# Substitutions in a minibinder against Endonuclease I

The target is Endonuclease I: MRTRKKNQAEAYRSKFEKRIASALSGAGVSFSYEDMRLKYTRVCHYTPDFILGNGVVLEVKGFWKPSDRTKHLMVRRDNPALDIRFVFQRAKNTLSKKSKTTYGDWCDKHGFLWCEREIPISWLQ

The starting binder is: LSAAEIRFIIAILDIIIEIINDYIMENFMNEEEMSEQADMYAYQYGYEYLYDPYAGYSEEERRLMEDLMRLIKRLMILRMYLVFQLQ

The predicted pose of the binder on its target:
């Protein structure tokens, strides 16, 4: 993350913030402005495509965005009993034009079960 | 519907889905997409996703991409239903 290095003369985002900074300076109060990054946590919710009667969750993917991949890693981390399996239209699709990693390869590497187009009968029992 | 009719519809869906998939992969997959290693880094350290894979696309282009992704998913679901009917 880049920190703004410019002088206080043009640093502020609004006239109101500039007035506050001027008041602080005039009072001899030491301060900094936009000089720190702090992380915070958001609660997000995932809705499965299908939940089978046996508890298997099916996720159907035609095109798989990077944010979707990260989401499923987080969902499994936060819901370790969840049995998510992927149904791909084309498991040989790569993660990007330059990548040699396929959707299937990604799943194998991260321990997700997957199938291509046809759902195995063993998943339905 | 007969099994032969169902199989014919599945074949047509496969063609349509493949055409849409090829179009998305050729026209909307960004070469600057975050690598698999960067995905894992973002996951491991809890970073919010900062990369917009649609950067540089107009609002209309983004809407088309999302519509096509939604369509292909719906067609895949219909295909799965039809395959299930054959069993």
């Amino acid at each position: 993350m880049r920190t703004r290095k410019k002088n206080q003369a043009e640093a502020y985002r609004s006239k109101f913030e500039k007035r506050i900074a001027s008041a602080l300076s005039g009072a001899g109060v030491s301060f900094s402005y936009e000089d720190m990054r702090l992380k915070y946590t958001r609660v997000c919710h995932y809705t499965p495509d299908f939940i089978l009667g046996n508890g298997v969750v099916l996720e159907v993917k035609g095109f798989w965005k990077p944010s979707d991949r990260t989401k499923h890693l987080m969902v499994r981390r936060d819901n370790p009993a969840l049995d998510i399996r992927f149904v791909f239209q084309r498991a040989k699709n790569t993660l990007s034009k330059k990548s040699k990693t396929t959707y299937g390869d990604w799943c194998d590497k991260h321990g997700f079960l997957w199938c291509e187009r046809e759902i195995p009968i063993s998943w339905l029992q | 519907l007969s099994a032969a009719e169902i199989r014919f519809i599945i074949a047509i869906l496969d063609i349509i889905i493949e055409i849409i998939n090829d179009y998305i992969m050729e026209n909307f997959m960004n070469e600057e997409e975050m690598s698999e290693q960067a995905d894992m880094y973002a996951y491991q350290y809890g970073y919010e996703y900062l990369y917009d894979p649609y950067a540089g696309y107009s609002e209309e282009e983004r809407r088309l991409m999302e519509d096509l992704m939604r369509l292909i998913k719906r067609l895949m679901i219909l295909r799965m239903y039809l395959v299930f009917q054959l069993q």

Every structure and outcome here comes from comparing computer predictions of the complex, and none is a measurement.

## F84V

F84, on the binder's fourth helix, only grazes target L124. Is the F84V variant predicted to bind worse than the starting design?

No, they're comparable, so the start remains the incumbent, the best design so far. The smaller valine has no steady contact with the target, which suggests that the ring contributes little here.

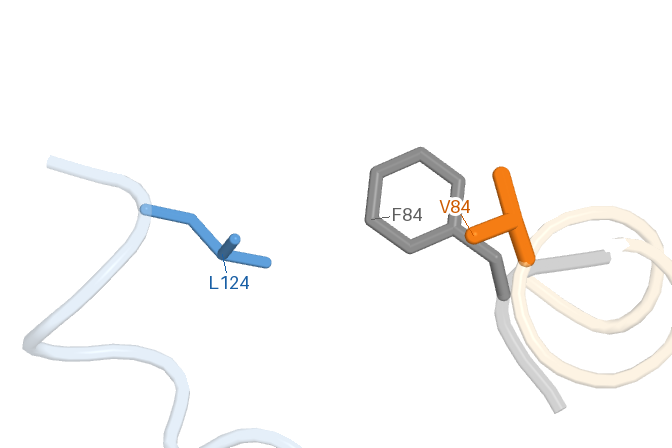
F84V beside target L124, with the old side chain in gray, the new one in orange and the target in blue. The close-ups each come from a single predicted structure, whose polar contacts are dashed; the discussion ignores those that don't recur across predictions.

## E18Q

E18, on the binder's first helix, forms a salt bridge with target R90. Does E18Q hurt predicted binding?

No, it is essentially unchanged, and the incumbent stays. Glutamine has glutamate's shape without its charge and only brushes target Q89 and R90. The salt bridge seems dispensable, as often happens when water competes for both charges.

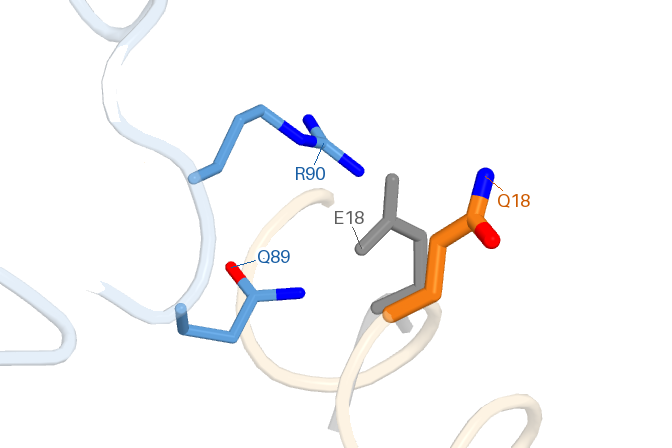
E18Q with target Q89 and R90.

## E66D + M80I

On the binder's fourth helix, E66 pairs with the charge of target K65, while M80 rests against target V60 and I119. Is modelled binding impaired by E66D + M80I?

No, it's preserved, though neither substitution is kept. The shorter aspartate hardly reaches target K65, isoleucine retains methionine's hydrophobic partners, and binder K73 gains a salt bridge to target E59. The effects may be small, or they may cancel.

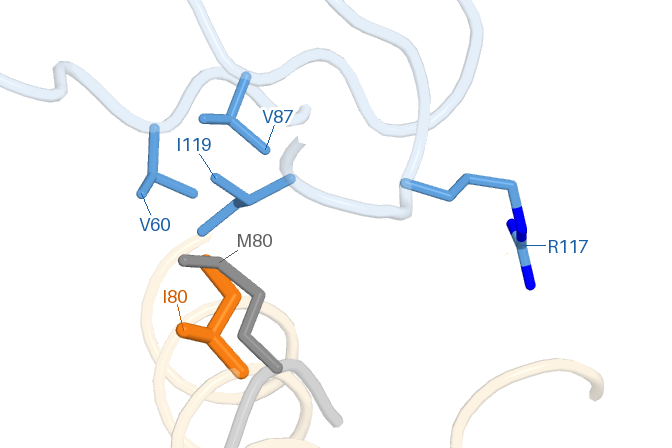
M80I with target V60, V87, R117 and I119.

## M69Q

M69, also on the binder's fourth helix, lies against target F63 and K65. If we swap in M69Q, is the binder expected to hold on any differently?

Not really, and methionine stays. Glutamine keeps those contacts and adds a hydrogen bond to the backbone of target F63, while binder N21 loses its bond to the backbone of target G62. The new bond may merely repay the cost of taking a polar group out of water.

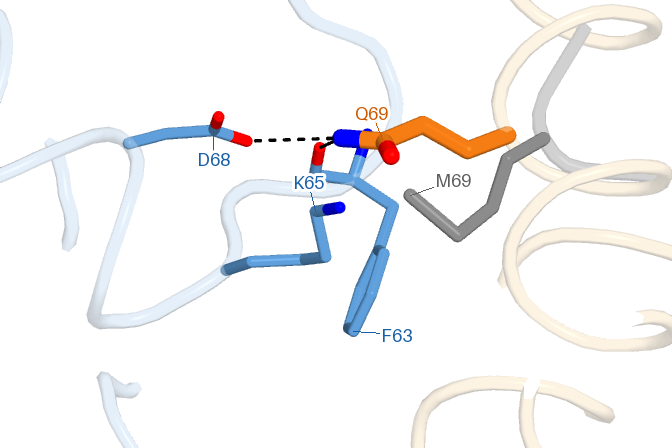
M69Q with target F63, K65 and D68.

## D39Y

D39, on the binder's second helix, makes a salt bridge with target R69. Is the D39Y variant worse at binding than the incumbent in the prediction?

No, they come out alike, and the incumbent stands. Tyrosine gives up the charge pair and leans on target P66 instead, apparently an even trade.

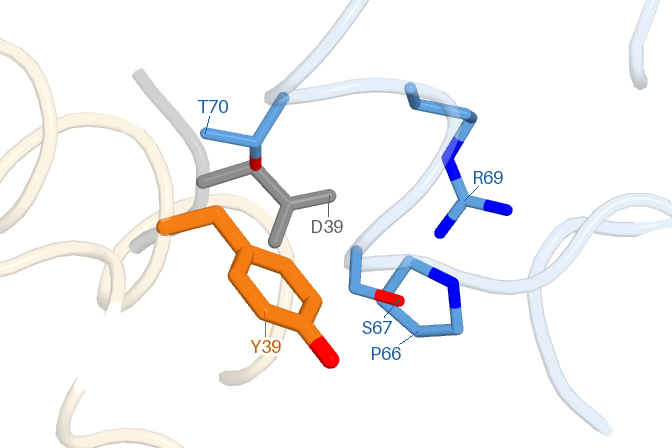
D39Y with target P66, S67, R69 and T70.

## M29N + D39M

M29, in the loop after the binder's first helix, touches target F63, L95, S96 and K97, and binder D39 still pairs with target R69. Does M29N + D39M hurt predicted binding?

No, it helps, and this variant becomes the incumbent. Binder N29 hydrogen-bonds to the backbone of target T94, and its own backbone bonds to that of target K97. Binder M39 settles against target T70, while binder E36 gains hydrogen bonds to target W106 and H110. A small polar residue plausibly suits the available backbone groups of the target loop, but the substitutions arrive together, so neither can claim the credit.

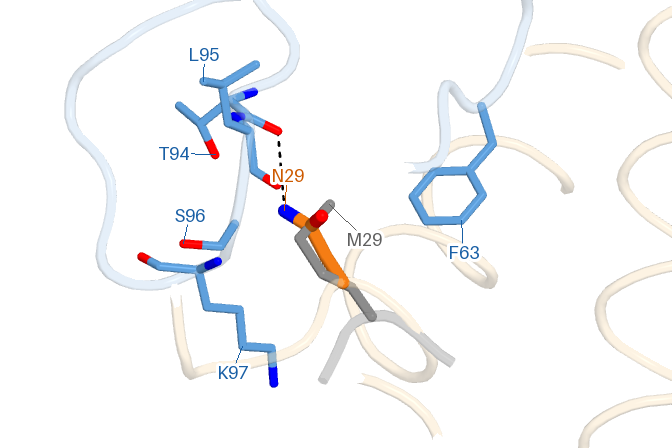
M29N with target F63, T94, L95, S96 and K97.

## D22Y

D22, on the binder's first helix, is another salt-bridge partner of target R90. Is computed binding impaired by D22Y?

No, it's preserved, and the incumbent is unchanged. Tyrosine finds no lasting partner on the target. As with binder E18, this individual charge pair appears expendable.

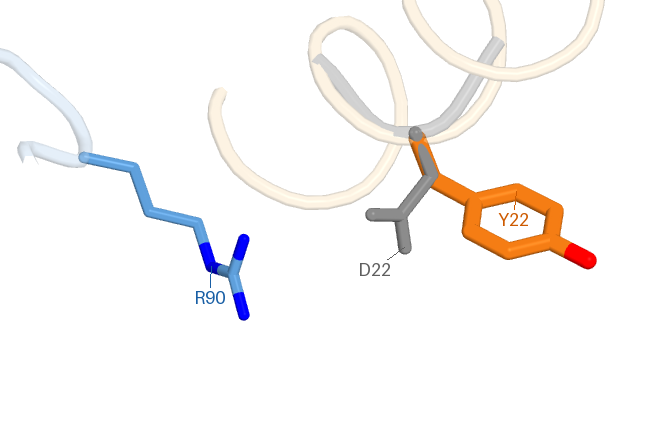
D22Y with target R90.

## M80I

In the incumbent, binder M80 still sits against target V60 and I119. If we swap in M80I alone, does the predicted hold change?

Not really, so methionine remains. Isoleucine keeps only target I119, while binder I77 picks up target V60. The neighbor may be covering the surface that the shorter side chain leaves open.

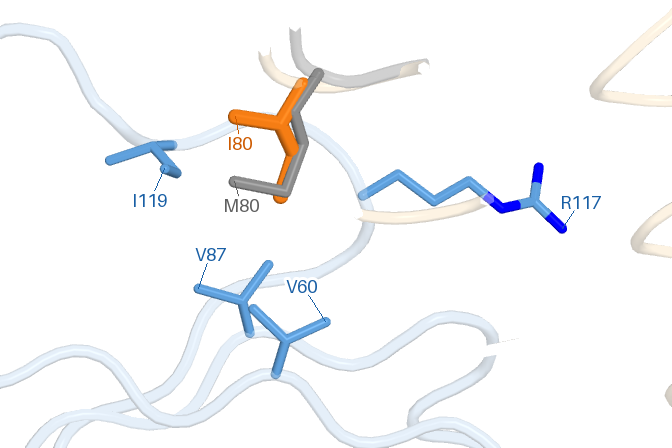
M80I with target V60, V87, R117 and I119.

## K73M

K73, on the binder's fourth helix, forms a salt bridge with target D49 and lies along target V60. Is the K73M variant predicted to bind worse than the incumbent?

Yes, worse, and lysine stays. Methionine only skims target D49 and no longer meets V60, and binder I72 loses contact with target G62. Lysine probably fits because it offers both a hydrocarbon stem for the valine and a positive tip for the aspartate.

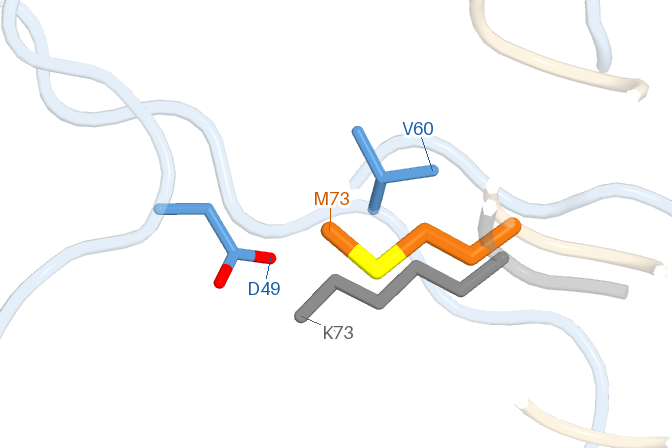
K73M with target D49 and V60.

## I24L

I24, on the binder's first helix, rests on target F63. Does I24L hurt modelled binding?

No, it helps, and I24L joins M29N + D39M in the incumbent. Leucine touches the same ring, and binder F28 now reaches it too. Moving the side chain's branch point farther from the backbone may let the helix fit more closely around target F63. Leucine is also generally more comfortable in a helix.

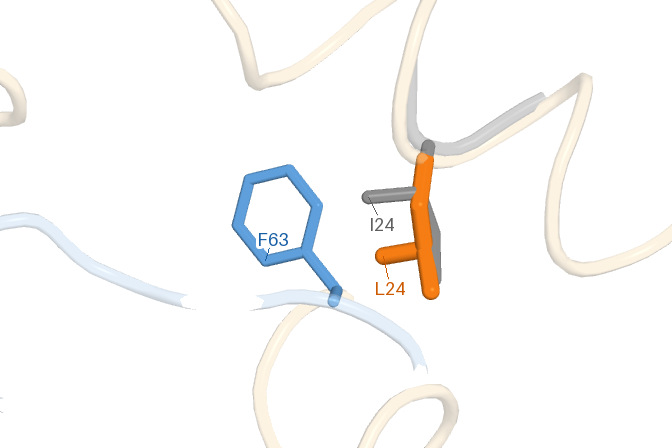
I24L with target F63.

## Y43W

Y43, on the binder's second helix, contacts target S67 and T70. Is predicted binding impaired by Y43W?

No, it's preserved, and tyrosine is retained. The larger ring touches target T70 and M74, seemingly exchanging one patch of surface for another of similar value.

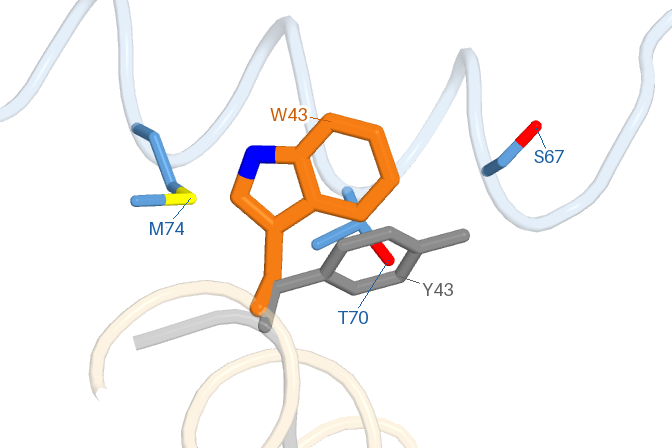
Y43W with target S67, T70 and M74.

## E48Y

E48, on the binder's third helix, has a salt bridge to target R42. With E48Y swapped in, is the binder expected to grip any differently?

No, much as before, and the incumbent stays. Tyrosine makes only glancing contact with target R42, so this charge pair probably carries little of the interface.

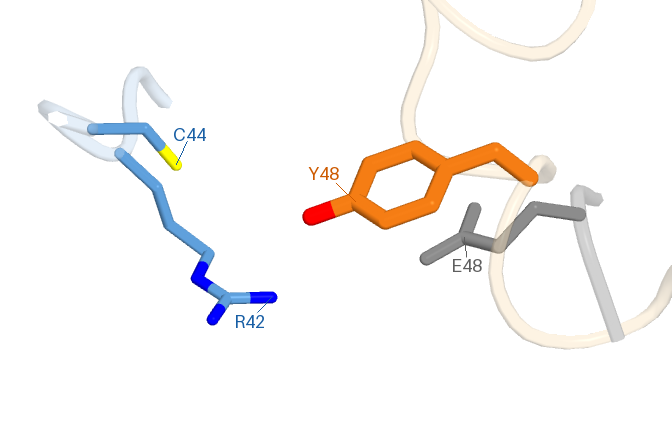
E48Y with target R42 and C44.

## N21Y + N29L

N21, on the binder's first helix, hydrogen-bonds to target N93. Binder N29 touches target F63 and S96 and bonds to the backbone of target T94 and K97. Is the N21Y + N29L variant worse at binding than the incumbent in the prediction?

Yes, far worse, and both substitutions are dropped. Tyrosine keeps the bond to target N93, adds one to the backbone of G62 and spreads across target F63, Q89 and R90. Leucine retains only target F63, the loop bonds at position 29 vanish, and binder E26 and F28 lose their respective contacts with target K97 and F63.

Releasing the target loop is a plausible cause, since leucine's side chain cannot hydrogen-bond. Crowding by tyrosine could also contribute, and this variant cannot separate the two.

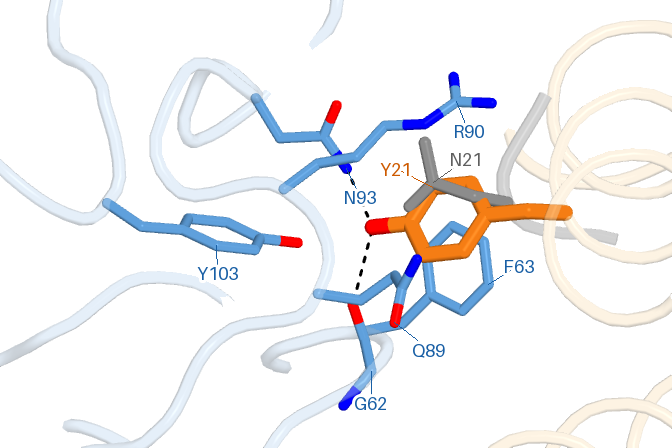
N21Y with target G62, F63, Q89, R90, N93 and Y103.

## N30P

N30, in the loop between the binder's first two helices, touches target K97. Does N30P hurt predicted binding?

No, it helps greatly, and the variant becomes the incumbent. Proline meets target P66 and takes over from binder N29 the backbone hydrogen bond with target K97. Binder N29 leaves target F63 but adds a hydrogen bond to T94, and binder E31 replaces E26 as the salt-bridge partner of target K97. Proline restricts the backbone, so it likely holds the binder's loop in a shape that matches the target's.

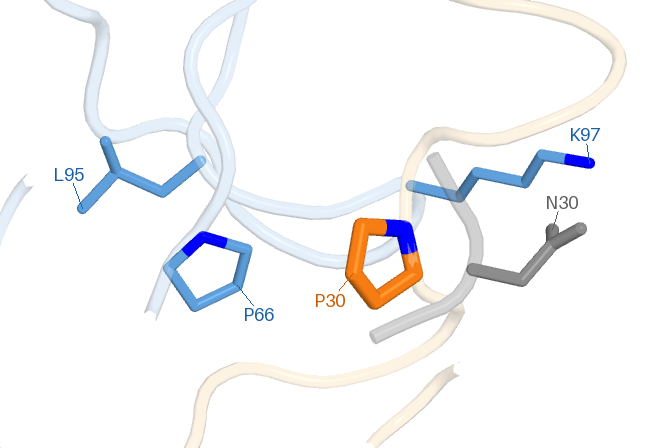
N30P with target P66, L95 and K97.

## M39Y

Binder M39 now lies against target P66 and T70. Is computed binding impaired by M39Y?

No, it's preserved, and methionine stays. Tyrosine contacts target S67 and T70, and binder M34 reaches target P66, while binder E36 loses its salt bridge to target K109. The gains and losses appear to balance, which fits the tolerance seen with D39Y.

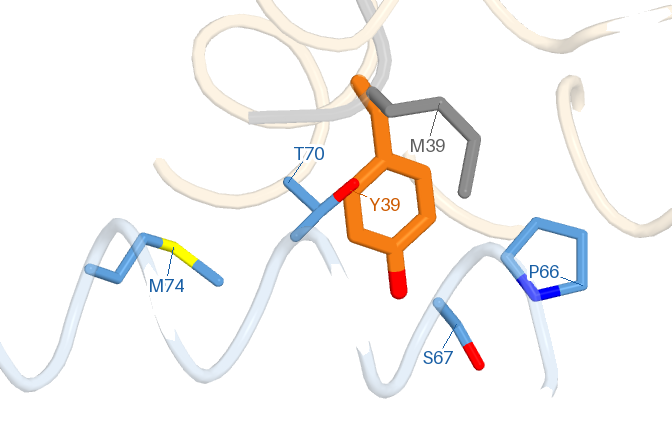
M39Y with target P66, S67, T70 and M74.

## N21M

Binder N21 touches target R90 and hydrogen-bonds to target N93. If we swap in N21M, does the modelled hold change?

Not really, and the incumbent stands. Methionine gives up the hydrogen bond and stretches along target G62, Q89 and R90, perhaps compensating through packing. Asparagine thus seems inessential here, which points suspicion toward N29L in N21Y + N29L without clearing the bulkier tyrosine.

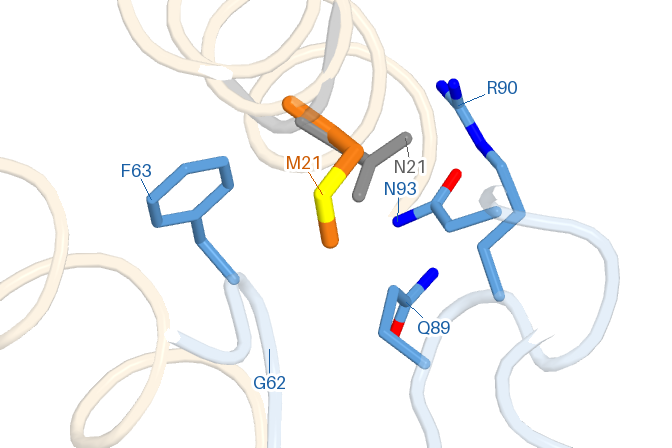
N21M with target G62, F63, Q89, R90 and N93.

## The resulting design

The best design overall carries I24L + M29N + N30P + D39M. It is predicted to bind far better than the start, and its interface is modelled with confidence.

Its sequence is: LSAAEIRFIIAILDIIIEIINDYLMENFNPEEEMSEQAMMYAYQYGYEYLYDPYAGYSEEERRLMEDLMRLIKRLMILRMYLVFQLQ

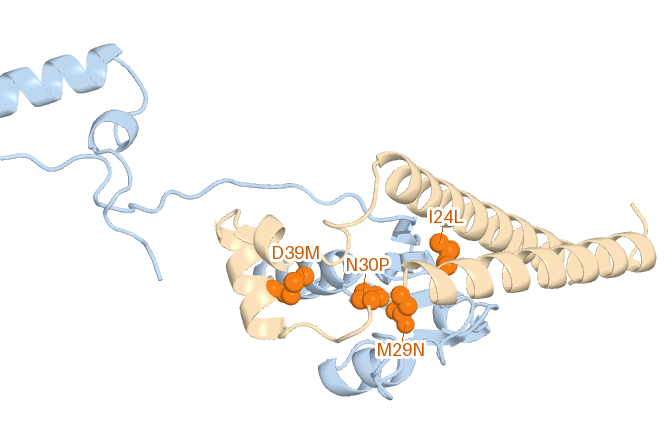
The whole final complex, with the target in pale blue, the binder in pale orange and the side chains that differ from the start as orange spheres.

## What this target wants from a binder

The predictions favor a binder loop that hydrogen-bonds along target T94 to K98. Proline at binder position 30 gives the largest gain. Asparagine appears to suit position 29, although it is only ever changed alongside another residue.

They also favor hydrophobic side chains around target F63, with leucine preferred to isoleucine at binder position 24, and lysine at binder position 73 facing target D49 and V60. Binder M76, I77 and M80 cover a hydrophobic patch around target V60. Of these only position 80 is varied, and it accepts isoleucine.

The changes to avoid are replacing binder K73 with an uncharged residue such as methionine, and combining a bulky ring at position 21 with leucine at 29. By contrast, the salt bridges from binder positions 18, 22, 39 and 48 can each be given up at little predicted cost, and larger aromatic side chains at 39 or 43 bring no predicted gain.